Q: The target is a bacterial L-2-amino-thiazoline-4-carboxylic acid hydrolase: MSFSETRFHFFYDECIRQFGAEQGKRIFEIADRKLAEMKNEADYRNSKAIKEHMNTNLLPTIAIYSAFLQSNFTKENAYEKTLEITQIAAKVIQKKNEFVGKIPFGYNLFKMFCKSVMNKNYPKEGWSIVWQRYDKQEIHFDMTSCIYMETTKRYNCPELCPVFCANDITTFAGYRPNIIFERNGTIGQGQKVCDFHLQNSKFKIKR

The starting binder is a nanobody: EVQLVESGGGVVQPGGSLRLSCVASRIDLSDSPMAWYRQTPGNQRDWLATIHTGGMTLYADSVKGRFTVSRDNAKNTVYLQMNSLRPEDTALYYCRDIAGRYWGQGTLVTVSS

The predicted pose of the binder on its target:
Amino acid sequence: MSFSETRFHFFYDECIRQFGAEQGKRIFEIADRKLAEMKNEADYRNSKAIKEHMNTNLLPTIAIYSAFLQSNFTKENAYEKTLEITQIAAKVIQKKNEFVGKIPFGYNLFKMFCKSVMNKNYPKEGWSIVWQRYDKQEIHFDMTSCIYMETTKRYNCPELCPVFCANDITTFAGYRPNIIFERNGTIGQGQKVCDFHLQNSKFKIKR
Amino acid sequence: EVQLVESGGGVVQPGGSLRLSCVASRIDLSDSPMAWYRQTPGNQRDWLATIHTGGMTLYADSVKGRFTVSRDNAKNTVYLQMNSLRPEDTALYYCRDIAGRYWGQGTLVTVSS
């Protein structure tokens, strides 16, 4: 079960629920075959972190999108359905992140490890990160390139990038109340960088 | 309990305009993509438009250029501006919180001469 090891372990059941047993199984089988094909040709750049991103999130999302396109969905409808399905997983991650958002002195603890964790999980082989601010009030960094953008371009689906950006916003919203995530723009939405702002709530007065 | 409440529906002549609103309670729309759908009797709900948390929008071909989705996160509200309305736009209009998988109750739009 190729999707069982991804963020989208529920994908078969969701296909059946939305499209019935016959069409739902067909959509799943198309996605399953596409995922296997992409994993066979993937370049993980000798990085455990990149392999994790590609196998659990990036390639499965492309496979889901491809399966809808091959099932007579328009590009816009396939995008919308892919967004819907991947947001289910983003919401699960959001709930898990709520634990971090409730830790006393949670921002200060998060700041202590954030750069180390980011460097481990987003290595330079796959991401270009520029650190702009890292103090008691805010962590601000920009991504000028990433493996997600490169891979969606390789598979001729760069229009899919905003799905990953939307999922990021949903997952990071779970860090409330102590850590507030904000983003002003993404490369997938036409901006020059993807900016990430993780703000200490003690210094952020509600508007 | 979570609620999405649509409003702004009504009767309008062909070529007219309406602005629909969707106000959310007990959820924060700022962390979810939001969408509009419509439904005619005997048919499935048709997707019309989506707006991402960052403001990026996407439209079905049937409404592109005529409908505009927008959001005001401070008011926890999503809007659908509908211009150049046609009789075939007559339907029950729903908003949806995609991340939470919630639906509103719908607001009726009737386009007739």
């Amino acid at each position: 079960m190729s999707f069982s090891e991804t963020r989208f372990h529920f994908f078969y059941d969701e296909c059946i629920r939305q499209f019935g047993a016959e069409q739902g199984k067909r959509i799943f089988e198309i996605a399953d075959r596409k995922l296997a094909e992409m994993k066979n040709e993937a370049d993980y750049r000798n990085s455990k972190a990149i392999k994790e991103h590609m196998n659990t999130n990036l390639l499965p999302t492309i496979a889901i999108y491809s399966a809808f396109l091959q099932s007579n969905f328009t590009k816009e409808n396939a995008y919308e359905k892919t967004l819907e399905i991947t947001q289910i997983a983003a919401k699960v991650i959001q709930k898990k992140n709520e634990f971090v958002g409730k830790i006393p002195f949670g921002y200060n603890l998060f700041k202590m490890f954030c750069k180390s964790v980011m460097n481990k999980n987003y290595p330079k082989e796959g991401w270009s990160i520029v650190w702009q601010r890292y103090d008691k009030q805010e962590i601000h960094f920009d991504m000028t390139s990433c493996i997600y953008m490169e891979t969606t371009k390789r598979y001729n689906c760069p229009e899919l990038c905003p799905v990953f950006c939307a999922n990021d916003i949903t997952t990071f919203a779970g860090y409330r109340p102590n850590i507030i995530f904000e983003r002003n723009g993404t490369i997938g939405q036409g901006q020059k960088v993807c900016d990430f702002h993780l703000q200490n709530s003690k210094f952020k007065i509600k508007r | 309990e979570v609620q999405l409440v649509e409003s702004g529906g009504g009767v309008v002549q062909p070529g007219g305009s309406l602005r629909l609103s969707c106000v959310a309670s007990r959820i924060d729309l700022s962390d979810s993509p939001m969408a509009w759908y419509r439904q005619t009797p005997g048919n499935q709900r048709d997707w019309l438009a989506t707006i991402h948390t960052g403001g990026m929008t996407l439209y079905a071909d049937s409404v592109k250029g005529r409908f505009t989705v927008s959001r005001d996160n401070a008011k926890n509200t999503v809007y659908l501006q509908m211009n150049s309305l046609r009789p075939e736009d007559t339907a029950l209009y729903y908003c949806r919180d995609i991340a939470g998988r919630y639906w509103g109750q719908g607001t009726l739009v009737t386009v007739s001469s």

A: All structures and outcomes here come from a computational model, so they are plausible predictions that no experiment has checked.

Q: Numbering sequentially along each chain, what happens with the binder substitutions Ala35Ser in CDR1 and Ile98Glu in CDR3?

A: The variant comes out far behind the starting design in the prediction, with no reliable pose. Ala35 only grazes the target's Glu80, while Ile98 rests against its Glu84 and Gln87. A glutamate there could be repelled by Glu84, though the two substitutions cannot be judged separately.

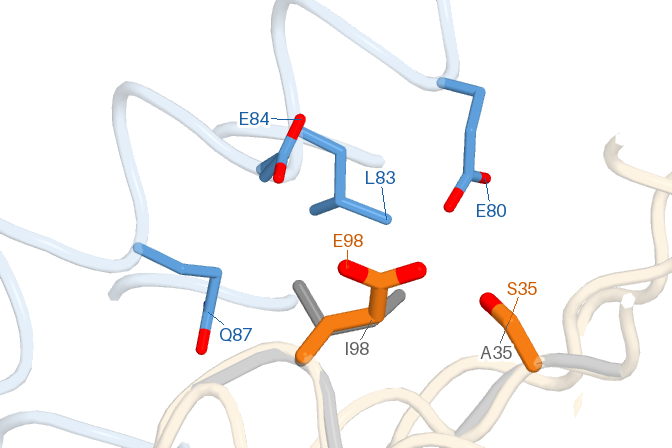
Ala35Ser and Ile98Glu are overlaid on the starting pose near the target's Glu80, Glu84 and Gln87, with old side chains gray, new ones orange and target residues blue. These views use one predicted model apiece and draw its polar contacts as dashes; a bond that most other predictions lack is treated as absent in the text.

Q: What about Asp31Ser in CDR1 with Ile98Leu?

A: The calculation strongly disfavors the pair and cannot place the binder with confidence. Serine cannot keep Asp31's salt bridge to the target's Arg176, and leucine branches differently from isoleucine. Either could be responsible.

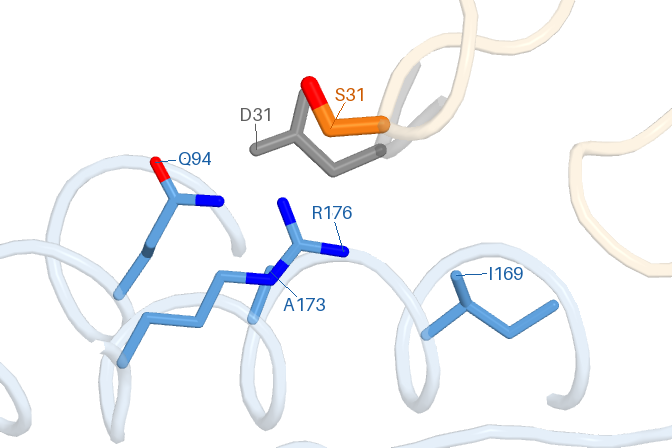
Asp31Ser is shown with the target's Ala173 and Arg176.

Q: And Ile98Arg alone?

A: It is predicted to destabilize the complex greatly, again leaving the pose uncertain. Arginine might seem a natural partner for the target's Glu84, but isoleucine's compact, nonpolar shape probably matters more here than a matching charge.

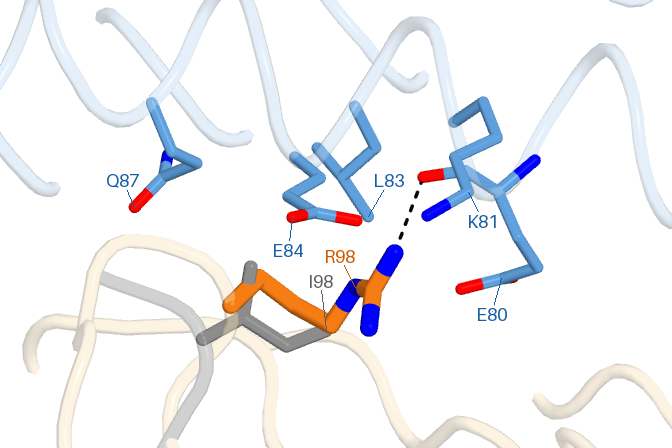
Ile98Arg is shown with the target's Glu80, Glu84 and Gln87.

Q: How do Arg96Pro and Ala99Leu, both in CDR3, fare?

A: They come out far behind in the prediction, without a dependable pose. Proline removes Arg96's salt bridge to the target's Glu84 and constrains the backbone. Leucine adds bulk where Ala99 just brushes the target's Gln87, Lys91 and Thr170. Their effects cannot be separated, and the starting design remains the current lead.

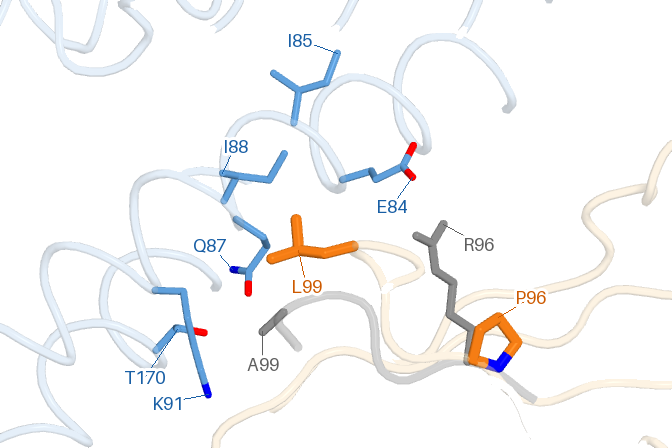
Arg96Pro and Ala99Leu are overlaid on the starting pose near the target's Glu84, Gln87 and Lys91.

Q: What does Ser30Tyr do in CDR1?

A: The calculation favors it, and it becomes the current lead. Serine hydrogen-bonds to the target's Arg176, whereas tyrosine reaches the backbone of the target's Phe181. That longer reach appears to outweigh the accompanying loss of the binder's Asp31 salt bridge to Arg176.

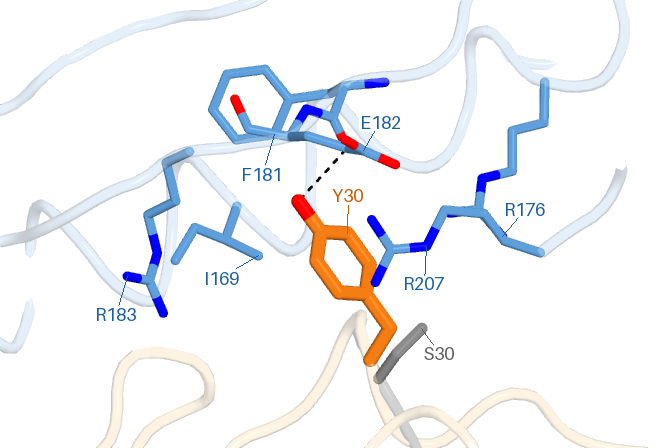
Ser30Tyr is shown with the target's Arg176 and Phe181.

Q: What about Met56Leu in CDR2?

A: It comes out level in the prediction, so Met56 stays. Both side chains lie against the target's Pro162, suggesting that either hydrophobic residue serves. The binder's Tyr30 also gains contact with the target's Ile169, to no evident benefit.

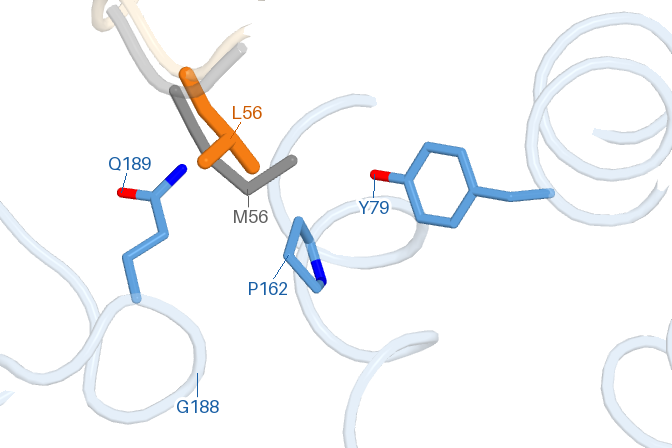
Met56Leu is shown with the target's Tyr79 and Pro162.

Q: And Tyr30His?

A: This variant falls behind the current lead in the prediction. Histidine touches the target's Arg176 and hydrogen-bonds to it and to Arg207, but gives up the bond to Phe181's backbone. The shorter ring's new contacts apparently do not repay that loss, and Tyr30 is kept.

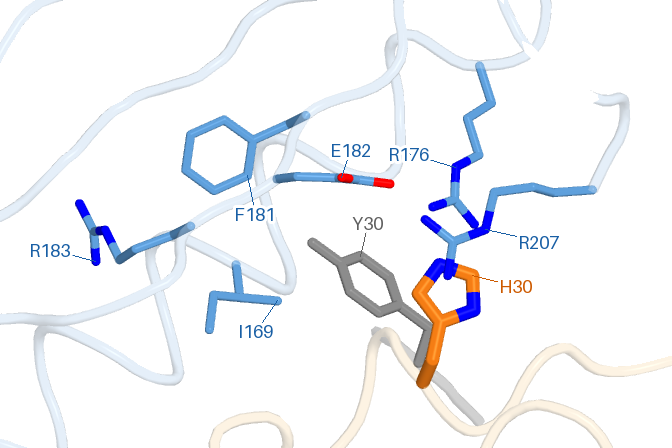
Tyr30His is shown with the target's Arg176, Phe181 and Arg207.

Q: How do Thr50Glu and Gly54Ala in CDR2 fare?

A: Together they are predicted to destabilize the complex severely, and no trustworthy pose emerges. Thr50 hydrogen-bonds to the target's Glu80, so glutamate would bring a larger side chain and a like charge there. Gly54 has no consistent target contact, but alanine could also contribute by restricting the loop.

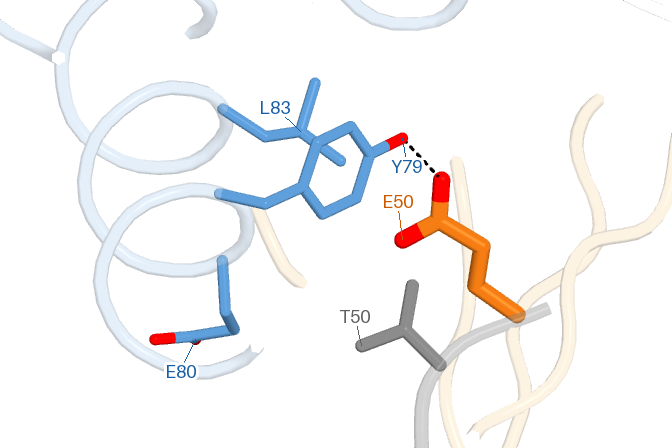
Thr50Glu is shown with the target's Tyr79, Glu80 and Leu83.

Q: What about Thr53Pro, in the same loop?

A: It is predicted to stabilize the complex and joins Tyr30 in the current lead. Threonine contacts the target's Ile169, while proline covers both Ile169 and Ala166. Its nonpolar ring probably suits this hydrophobic helix surface and may steady the loop. Elsewhere, the binder's Ile98 settles against the target's Glu84, and its Asp28 loses a salt bridge to Arg176.

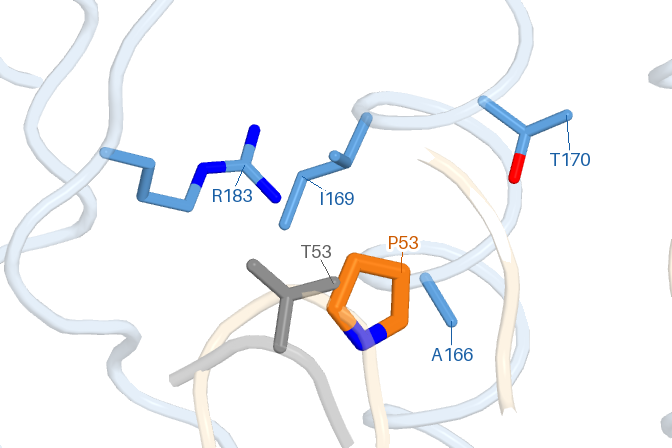
Thr53Pro is shown with the target's Ala166 and Ile169.

Q: What does Met56Ser do?

A: The calculation disfavors it heavily. Serine gains a hydrogen bond to the target's Gln189 but abandons methionine's packing against Tyr79 and Pro162, and the binder's His52 loses contact with Pro162 too. Since leucine is tolerated, this position seems to need hydrophobic bulk.

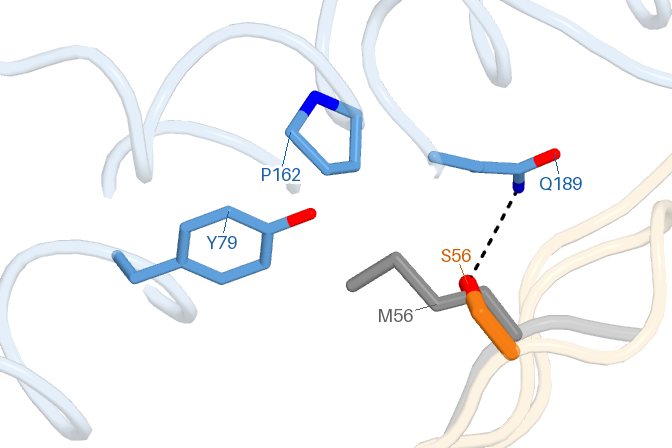
Met56Ser is shown with the target's Tyr79, Pro162 and Gln189.

Q: And Ile98Asn with Arg101Trp in CDR3?

A: The pair comes out far behind in the prediction. Asparagine trades isoleucine's packing on the target's Glu84 and Gln87 for contact with Leu83 and hydrogen bonds to Glu80 and the Glu84 backbone. Tryptophan finds no lasting partner, whereas Arg101 forms a salt bridge with the target's Glu14 and touches Ile88, despite lying near the like-charged Arg17. Either substitution could be costly, and new contacts from the binder's Ser32 and Ala99 to the target's Lys91 do not compensate.

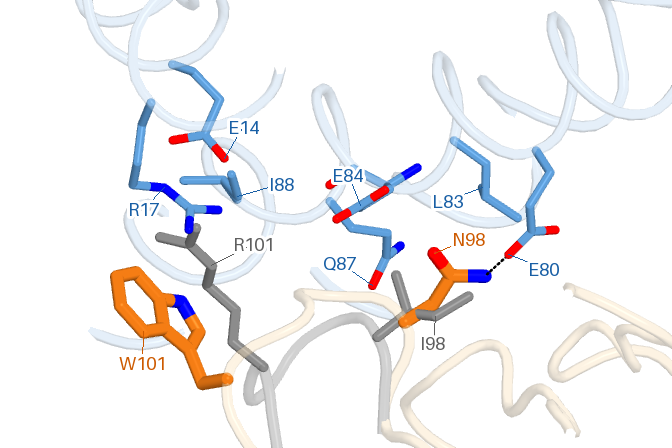
Ile98Asn and Arg101Trp are shown with the target's Glu14, Glu80, Glu84 and Ile88.

Q: What happens with Thr50Arg?

A: A large destabilization is predicted. In place of threonine's hydrogen bond to the target's Glu80, arginine forms salt bridges with Glu76 and Glu80 and leans on Tyr79. However, the binder's Trp47 loses its packing on Glu80, His52 its hydrogen bond to Tyr79, and Leu58 its packing on Tyr79. The long side chain probably crowds these neighbors, at a cost that even added polar contacts in CDR1 cannot offset.

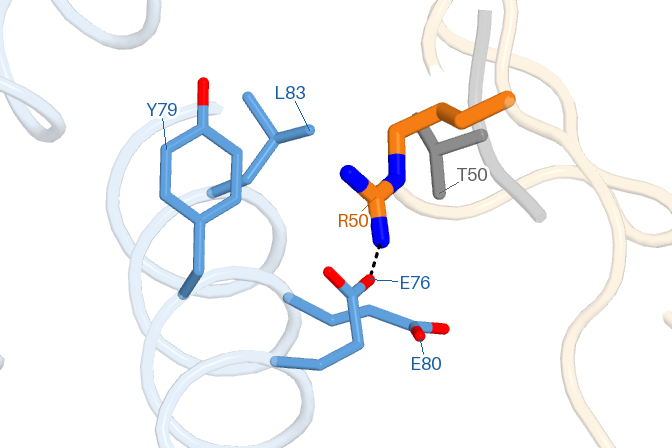
Thr50Arg is shown with the target's Glu76, Tyr79 and Glu80.

Q: How about Tyr30Glu with Ser32Tyr in CDR1?

A: This variant comes out ahead in the prediction and becomes the current lead, keeping Pro53. Tyr30, which in the preceding lead lies against the target's Ala173 and Arg176, gives way to a glutamate that forms salt bridges with Arg176 and Arg207. Ser32 barely reaches the target's Thr170, whereas Tyr32 spreads across Lys91, Gln94 and Thr170 and hydrogen-bonds to Gln94.

The binder's Asp31 and Asp97 also gain salt bridges to the target's Arg176 and Lys91, respectively, while its Arg96 loses the one to Glu84. Both charge matching and broader packing may help, so neither substitution gets sole credit.

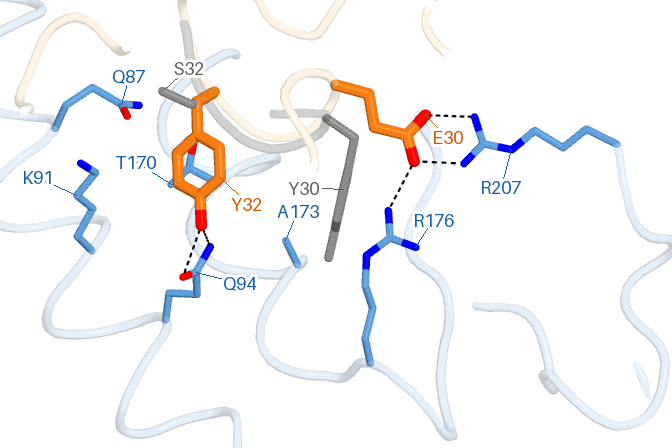
Tyr30Glu and Ser32Tyr are shown with the target's Lys91, Gln94, Thr170, Arg176 and Arg207.

Q: What does Asp28Glu do in that loop?

A: The prediction is essentially unchanged, and Asp28 stays. Glutamate lies against the target's Arg176, which aspartate only skims. With the binder's Glu30 and Asp31 already paired to that arginine, further contact may add little.

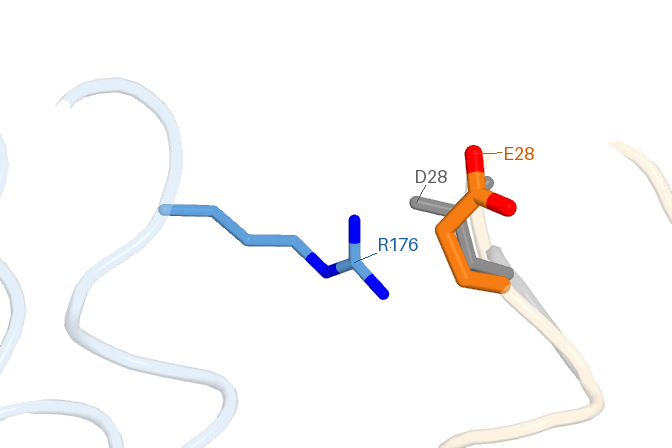
Asp28Glu is shown with the target's Arg176.

Q: And Ala99Ser in CDR3?

A: The calculation neither favors nor disfavors it, so Ala99 is retained. Both residues nestle against the target's Gln87 and Ile88, and serine swaps packing on Lys91 for a hydrogen bond to it. Either small side chain seems to fit.

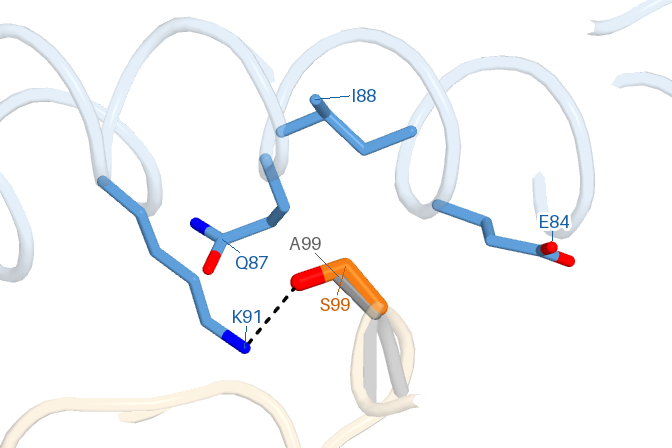
Ala99Ser is shown with the target's Gln87, Ile88 and Lys91.

Q: What about Tyr32Asn?

A: It falls far behind the current lead in the prediction. Asparagine hydrogen-bonds to the target's Lys91 but loses the ring's packing on Lys91, Gln94 and Thr170, along with the bond to Gln94. The binder's Met56 also slips off the target's Tyr79. This single substitution suggests that the current lead depends heavily on Tyr32's broad contact.

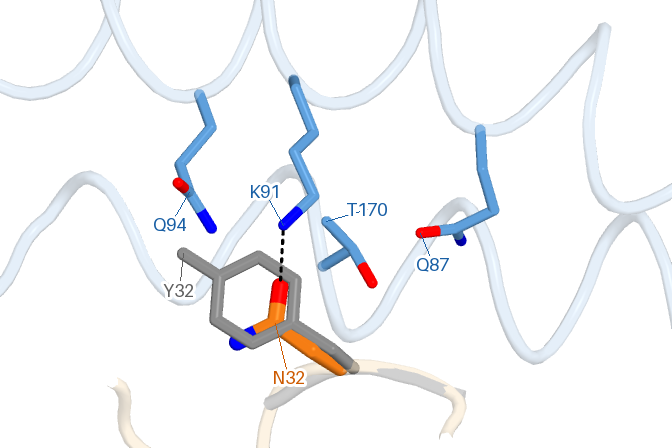
Tyr32Asn is shown with the target's Lys91, Gln94 and Thr170.

Q: How does Tyr59His in CDR2 fare?

A: It comes out about even in the prediction and is not carried forward. Either ring makes only glancing contact with the target's Glu76, which probably explains the indifference.

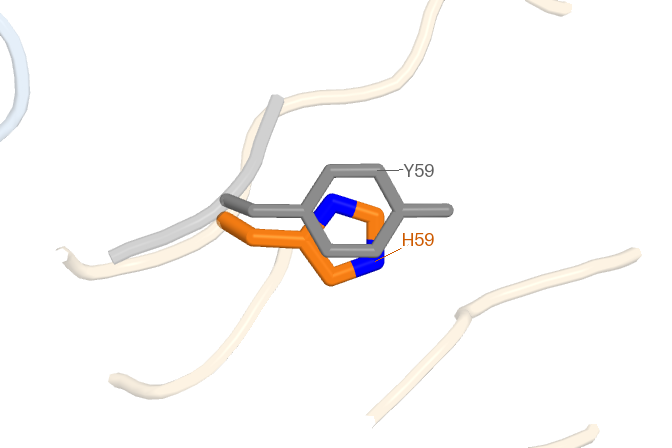
Tyr59His is shown with no target residue close enough to draw.

Q: And Gly54Ser?

A: The predicted stability hardly moves, so Gly54 stays. Glycine scarcely meets the target's Ile169, while serine adds a hydrogen bond to Gln189. That bond may be worth little more than the bonds to water it replaces.

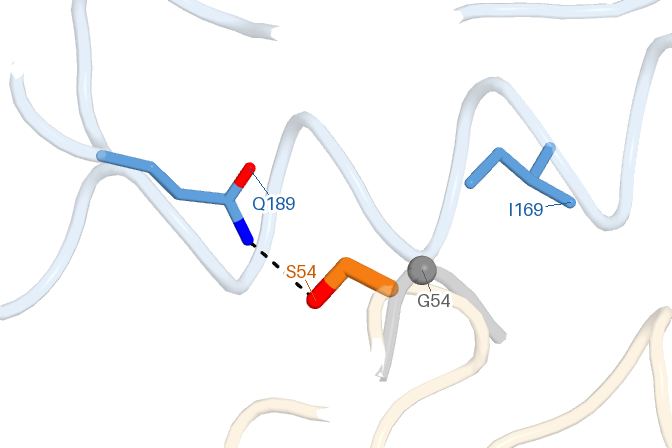
Gly54Ser is shown with the target's Ile169 and Gln189.

Q: Which design is best overall?

A: The one carrying Ser30Glu, Ser32Tyr and Thr53Pro relative to the start. It comes out far ahead of the starting design in the prediction, with a confidently modelled interface.

Its sequence is: EVQLVESGGGVVQPGGSLRLSCVASRIDLEDYPMAWYRQTPGNQRDWLATIHPGGMTLYADSVKGRFTVSRDNAKNTVYLQMNSLRPEDTALYYCRDIAGRYWGQGTLVTVSS

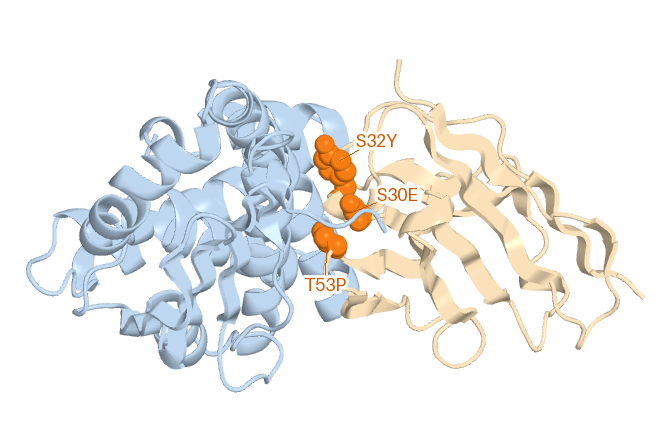
The final complex is shown with the target pale blue, the binder pale orange and the side chains that differ from the start as orange spheres.

Q: What does this target want from a binder?

A: In CDR1, the predictions favor a broad aromatic side chain at binder position 32, covering the target's Lys91, Gln94 and Thr170. They also favor the combination with acidic residues at 30 and 31, facing the target's Arg176 and, from 30, Arg207, although the charges' own contribution is not isolated.

In CDR2, they favor proline at 53 against the target's Ala166 and Ile169, and methionine or leucine at 56 against Pro162. Threonine at 50 appears to leave room for the binder's Trp47, His52 and Leu58 around the target's Glu76, Tyr79 and Glu80. In CDR3, the best model keeps Ile98 against the target's Glu80, Leu83, Glu84 and Gln87, with a small residue at 99 and Asp97 paired to Lys91.

The predictions disfavor arginine at binder positions 50 and 98, despite the acidic surface opposite, as well as serine at 56 and asparagine at 32. On this target, a new salt bridge or hydrogen bond is unlikely to pay if it costs well-fitted packing.